The target was a glutaredoxin family protein from Macrococcus.

Target sequence: MAAYKYFLTLYTQPNCSLCEEAKRQLEFVDLDITYEEVNITEDDELMMAYQIRVPVLTYKDRVVQEGIIDFVTVTENLEQY

Starting minibinder sequence: NHNLSPDARRVLRQIIALHHEILEIARKAGYPLTPRQREKIDRLLRMGLETDDLDELRITRRLARLIKIYVQRKVAKAQ

The predicted pose of the binder on its target:
């Protein structure tokens, strides 16, 4: 098991180009991160919360970044924890 | 591949230049890139060389510009 400092959640939906870009950006985050991808269409409450906001990246239930996600901002926001 | 449109070739040249610039920024500042940081910088160049798709090249160039900004900020904070 790899030792990661940051366990994140990325909320996505199908056919979402910003979601695919977010995954690409996360590969460049300069911290020991891992994330689980959560498809919001599988849960009505997630759809209510995130449908117009995806992709949404969270850490310990705090939003790190949403919509347009870039690894510079993600890295800098995570470092402030 | 090497059968690039003129625009794709121009964007690839920009990616190659950015890769060099990023390494030079760190070198000139004496900032020791970790092996992990260096691999991500080098992956940038590989991504550009492995595609002939202009849209993918533009995405790669945007990543390169972000990496340059990130390295500039790291160097500034270390001084």
């Amino acid at each position: 098991m790899a030792a990661y400092k940051y366990f994140l959640t990325l909320y996505t939906q199908p056919n979402c180009s910003l979601c695919e870009e977010a995954k690409r950006q996360l590969e460049f985050v300069d911290l020991d991160i891992t994330y689980e991808e959560v498809n919001i269409t599988e849960d009505d409450e997630l759809m209510m919360a995130y449908q117009i906001r995806v992709p949404v990246l969270t850490y310990k239930d705090r939003v790190v970044q949403e919509g347009i996600i870039d690894f510079v901002t993600v890295t800098e926001n995570l470092e402030q924890y | 591949n090497h059968n690039l449109s003129p625009d794709a070739r121009r964007v690839l040249r920009q990616i190659i230049a950015l890769h060099h610039e990023i390494l030079e920024i760190a070198r000139k500042a004496g900032y020791p890139l970790t092996p992990r940081q260096r691999e991500k910088i080098d992956r940038l160049l590989r991504m550009g060389l492995e595609t002939d798709d202009l849209d993918e090249l533009r995405i790669t160039r945007r990543l390169a510009r972000l990496i340059k900004i990130y390295v500039q900020r790291k160097v500034a904070k270390a001084q």

All structures and binding effects below were predicted by a model, and experiments might show something different.

The first design made the mutation Glu56Lys in helix 3 of the starting binder, where Glu56 only grazed the target's Arg24. Computed binding went down. Lys56 found no stable partner, although binder Arg43 gained contact with target Phe28. A positive charge near Arg24 was probably less suitable than a negative one. The starting sequence remained the template, meaning the best design so far, on which each next mutation was made.

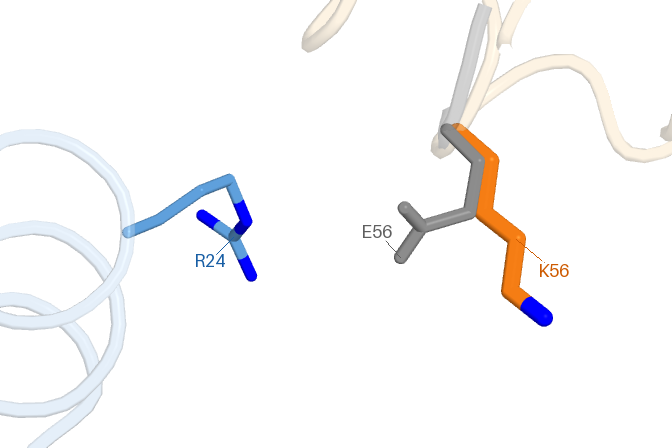
Glu56Lys near target Arg24, with the old side chain in gray, the new one in orange and target residues in blue. Dashes in these pictures mark polar contacts in a single prediction; the text counts only contacts that most of the models share.

Leu44Ile changed a helix 2 residue that had no lasting contact with the target. Predicted affinity increased, and the mutation was carried forward. Ile44 rested against the target's Phe28, as did the neighboring binder residue Arg43. Isoleucine branches closer to the backbone than leucine, which may have placed its nonpolar surface within reach of the ring.

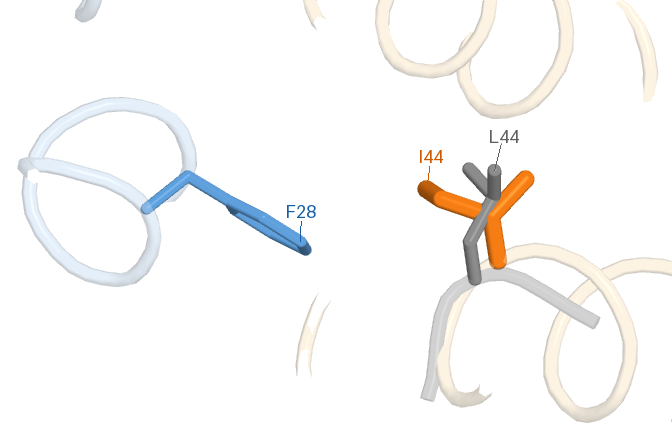
Leu44Ile beside target Phe28.

At the same position, Ile44Tyr replaced the isoleucine lying against target Phe28 with a large aromatic residue. This design scored below the template. Tyr44 still touched Phe28, binder Met47 gained contact with target Arg24 and Phe28, and binder Arg36 hydrogen-bonded to the backbone of target Leu31. These contacts did not explain the decline, though a bulky phenol may have fitted less comfortably than the compact isoleucine, which was kept.

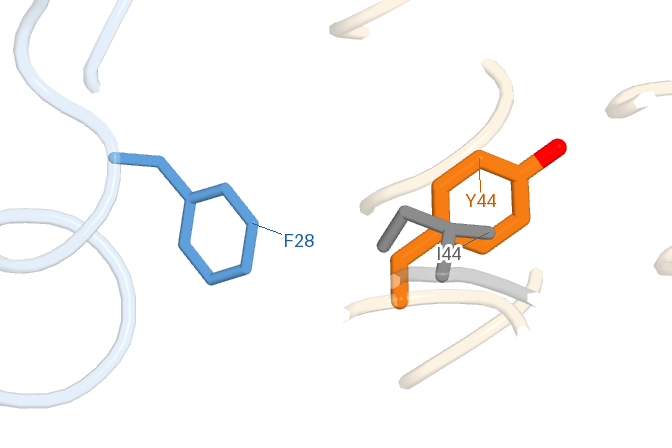
Ile44Tyr beside target Phe28.

In helix 3, Leu63Met altered a leucine that lay against the target's Arg24 and Phe28. The calculation disfavored the change, so Leu63 stayed. Methionine kept both partners and also reached target Gln25 and Phe71. Its flexible chain may have cost more to hold in place, or matched the surface less closely than branched leucine. Touching more residues does not guarantee a better fit.

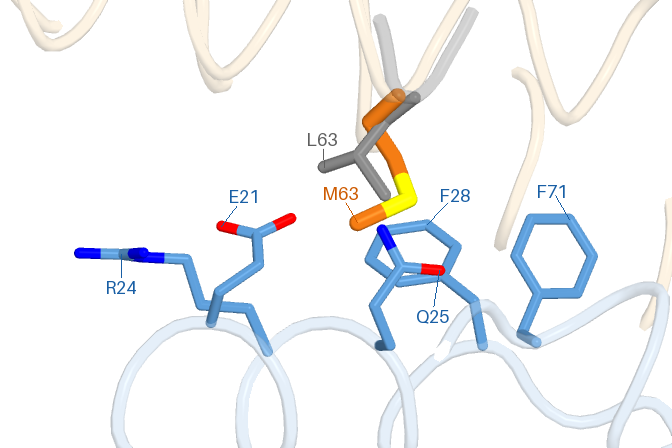
Leu63Met among target Glu21, Arg24, Gln25, Phe28 and Phe71.

Leu66His put a polar ring where the binder's leucine had contacted target Asp70, Phe71 and Val72. The modelled interface deteriorated sharply, and the mutation was dropped. His66 hydrogen-bonded to target Gln25 and stayed against Asp70 and Phe71, but lost Val72. Binder Tyr70 also lost target Val72 and Thr75, and binder Gln37 lost its hydrogen bond to target Asp30. New salt bridges, from binder Lys40 to Asp30 and from binder Glu56 to target Arg24, did not compensate. The nonpolar patch around Phe71 and Val72 probably needed a nonpolar partner here.

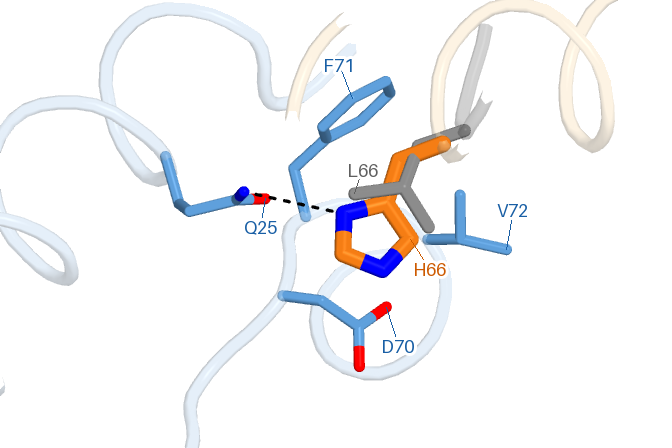
Leu66His with target Gln25, Asp70, Phe71 and Val72.

Tyr70Thr replaced a binder tyrosine that hydrogen-bonded to target Asp30 and lay across Asp30, Phe71, Val72 and Thr75. Predicted affinity decreased greatly, and Tyr70 was retained. Threonine reached only Phe71. Losses elsewhere included the hydrogen bond from binder Gln37 to Asp30 and the salt bridge from binder Lys74 to target Glu79, while binder Met47, Glu56 and Ile59 gained contacts. Threonine also carries a hydroxyl, but it was probably too short to span the gap between Phe71 and Asp30.

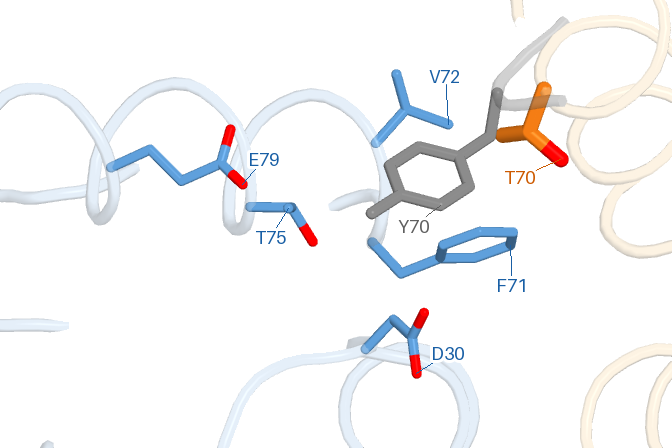
Tyr70Thr with target Asp30, Phe71, Val72, Thr75 and Glu79.

Back in helix 2, Arg36Gln removed the charge from a residue that, in this template, only brushed target Leu31 and Asp32. Computed binding was essentially unchanged, and the template stayed as it was. Gln36 made no persistent contact, suggesting that the arginine had contributed little despite the acidic residue nearby.

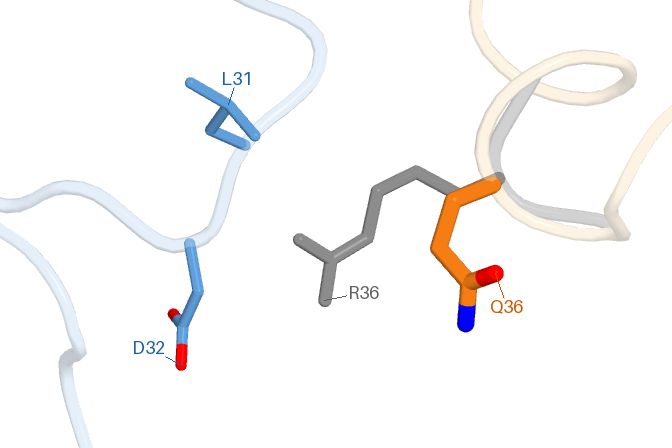
Arg36Gln near target Leu31 and Asp32.

Tyr70Arg placed a long, positively charged side chain where the binder's tyrosine bonded to target Asp30 and covered Phe71, Val72 and Thr75. The design scored far below the template and was set aside. The binder could not be placed reliably on the target, so no new contacts could be assigned. Arginine could in principle pair with Asp30, but a flexible, charged chain was probably a poor substitute for a ring over Phe71.

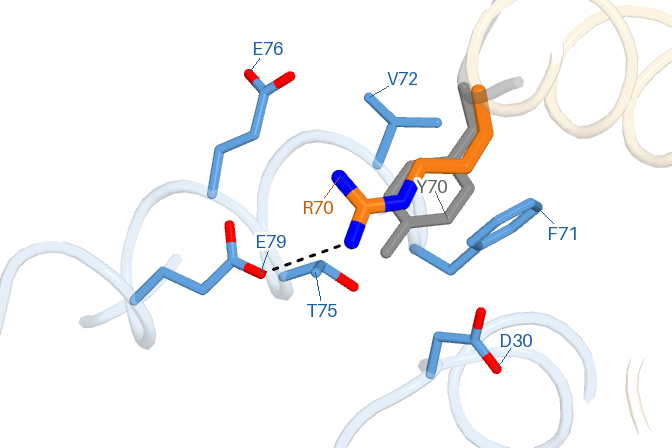
Tyr70Arg with target Asp30, Phe71, Val72, Thr75, Glu76 and Glu79.

Lys74Arg exchanged one basic residue for another in helix 3, where the lysine formed a salt bridge with target Glu79. Computed binding went up, and this design became the template. Arg74 kept the bridge. Elsewhere, binder Arg36 came against target Asp30, and binder Lys40 lost its hydrogen bond to the backbone of target Val29. Arginine's longer reach and flat guanidinium group may have given better geometry with the carboxylate.

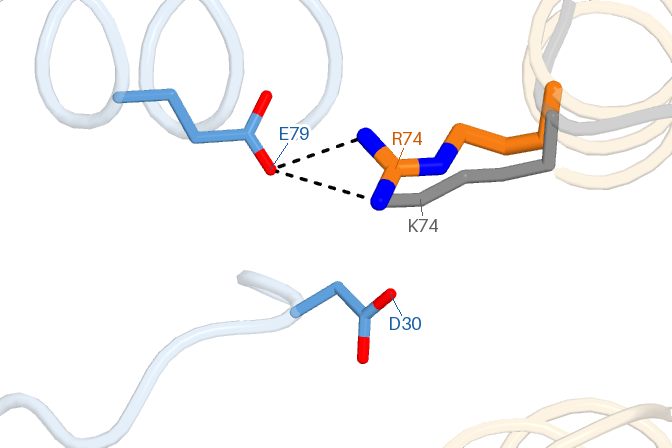
Lys74Arg with target Asp30 and Glu79.

Leu63Ala trimmed to a methyl group the binder leucine that, in the current template, sat against target Phe28. The calculation strongly disfavored it and gave no dependable bound arrangement. Alanine probably left a gap beside Phe28. Taken with the methionine result, this suggested that both the bulk and the shape of leucine mattered, and Leu63 remained.

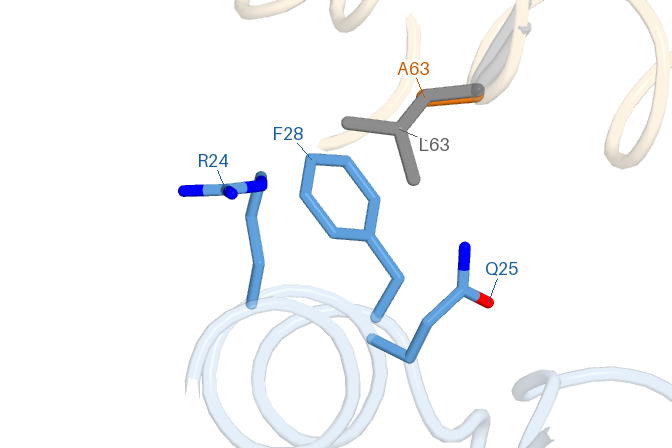
Leu63Ala, overlaid on the template's pose, with target Arg24, Gln25 and Phe28.

With Arg62Trp, a large neutral ring replaced the helix 3 arginine that formed a salt bridge with target Glu21. Predicted affinity decreased, so Arg62 was kept. Trp62 made only glancing contact with target Gln25, and binder Arg36 lost contact with target Asp30. The likely cause was that a charge pair had been given up with almost no packing in return.

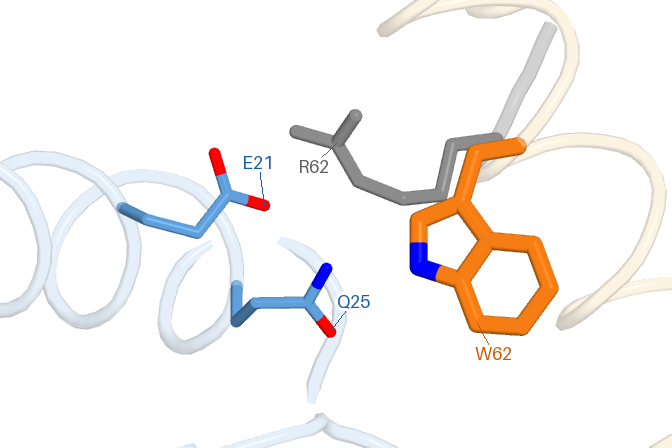
Arg62Trp near target Glu21 and Gln25.

Arg74Gln neutralized the binder residue paired with target Glu79. The modelled interface deteriorated, and Arg74 stayed. Gln74 held no target residue consistently, binder Tyr70 lost target Val72, and binder Arg36 lost target Asp30. Binder Lys77 took up a salt bridge with Glu79, and binder Glu56 formed one with target Arg24, without making up the difference. Glu79 appeared to be best served by a positive charge at position 74 itself.

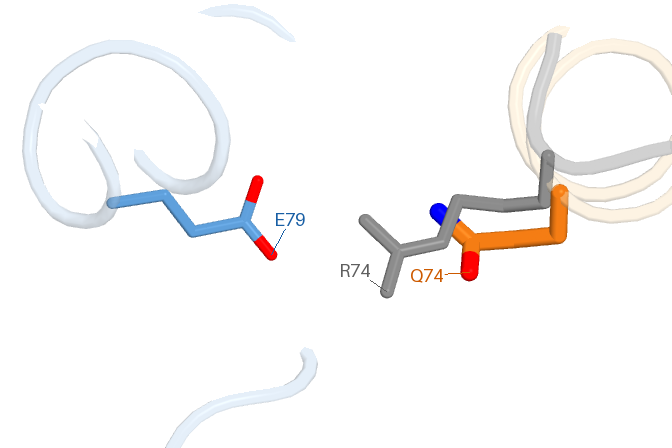
Arg74Gln beside target Glu79.

Near the binder's C-terminus, Lys77Arg changed a lysine with no regular target partner in the template. The design scored about level with the template and was not adopted. Arg77 did form a salt bridge with target Glu76. Such a pair may add little when it is exposed to water, and binder Arg73 already engaged that glutamate.

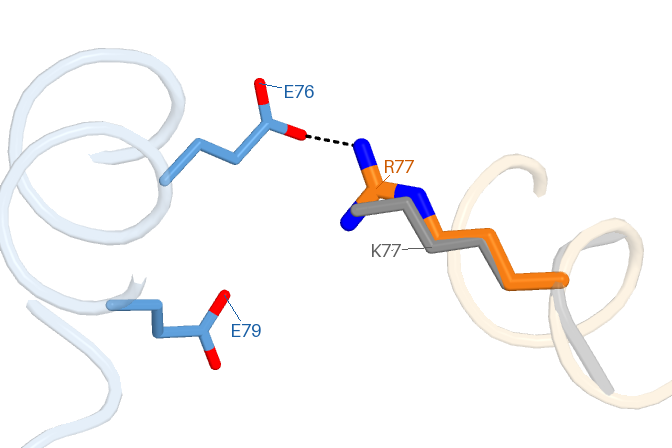
Lys77Arg with target Glu76 and Glu79.

Ile67Met substituted an unbranched side chain for a helix 3 isoleucine that touched target Phe28 and Phe71. The modelled interface improved, and Met67 entered the template. It contacted only Phe71, and binder Arg36 no longer touched target Asp30, so the contacts offered no explanation for the gain. Methionine generally suits a helix better than isoleucine, and it may also have settled more easily against the ring.

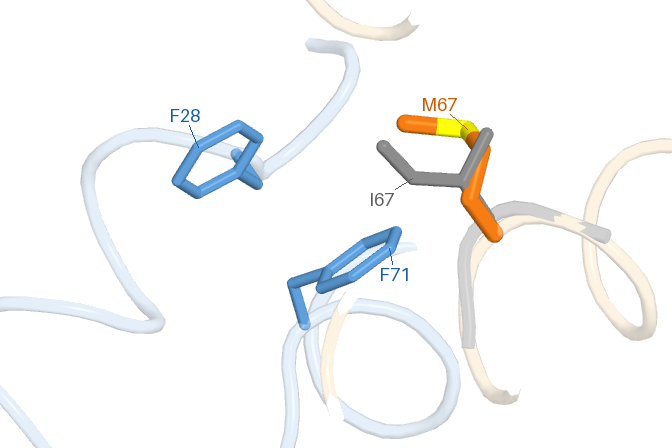
Ile67Met with target Phe28 and Phe71.

Tyr70His put a smaller ring in place of the binder tyrosine that hydrogen-bonded to target Asp30 and spread over Phe71, Val72 and Thr75. Predicted affinity hardly moved, and the template kept Tyr70. His70 preserved the hydrogen bond and the contacts with Asp30 and Phe71, while giving up Val72 and Thr75. Binder Arg74 added a salt bridge with Asp30, and binder Arg73 lay against target Glu76, which may have offset those losses. Set beside threonine and arginine, histidine suggested that the key feature was a ring able both to cover Phe71 and to bond to Asp30.

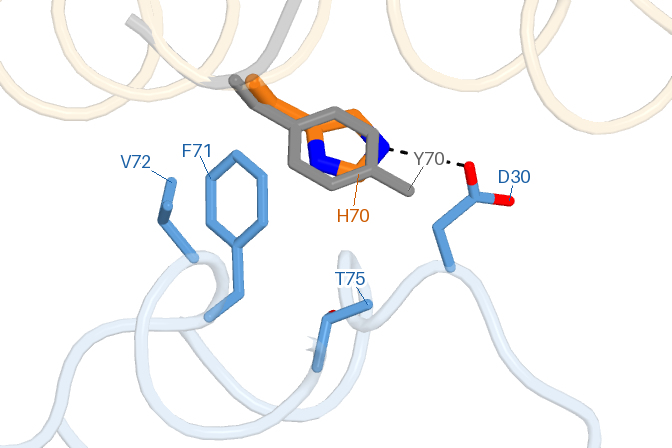
Tyr70His with target Asp30, Phe71, Val72 and Thr75.

Ile59Met changed a helix 3 isoleucine that leaned on the target's Arg24. The calculation showed no clear preference, and Ile59 remained. Met59 made the same contact, so either nonpolar side chain seemed adequate beside that arginine.

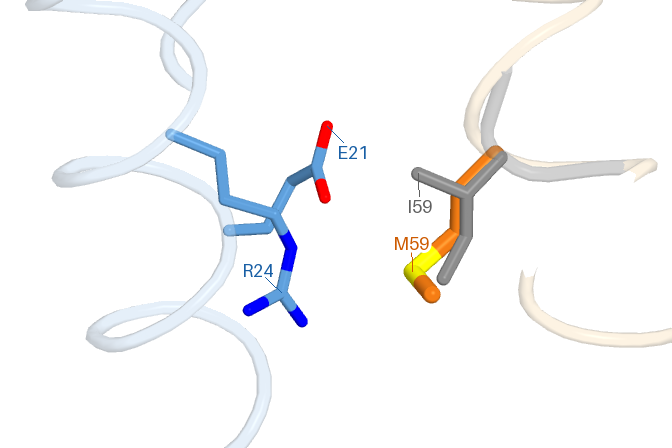
Ile59Met near target Glu21 and Arg24.

The best design overall was Leu44Ile+Ile67Met+Lys74Arg. It scored far above the starting binder, and its interface was predicted with confidence.

Final sequence: NHNLSPDARRVLRQIIALHHEILEIARKAGYPLTPRQREKIDRILRMGLETDDLDELRITRRLARLMKIYVQRRVAKAQ

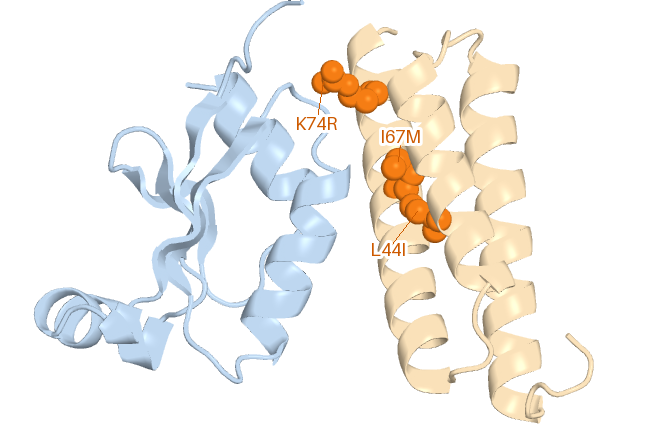
The whole final complex, with the target in pale blue, the binder in pale orange and the side chains of Ile44, Met67 and Arg74 as orange spheres.

Against this target, the predictions favored a binder whose helices 2 and 3 covered target Phe28, Phe71 and Val72 with well-fitted nonpolar side chains. Binder positions 63, 66 and 70 were the most sensitive of those tested. Leucine was preferred at 63 and 66, and position 70 called for a ring that could hydrogen-bond to target Asp30, either tyrosine or histidine. Isoleucine at 44 and methionine at 67 each raised predicted affinity. Around this core, the calculation favored arginine at binder positions 62 and 74, opposite target Glu21 and Glu79, while the mutations tried at 36, 59 and 77 made little difference.

The predictions disfavored alanine or methionine at binder position 63, histidine at 66, threonine or arginine at 70, and tyrosine at 44. They also argued against removing the positive charge at 62 or 74, or introducing one at 56, close to the target's Arg24.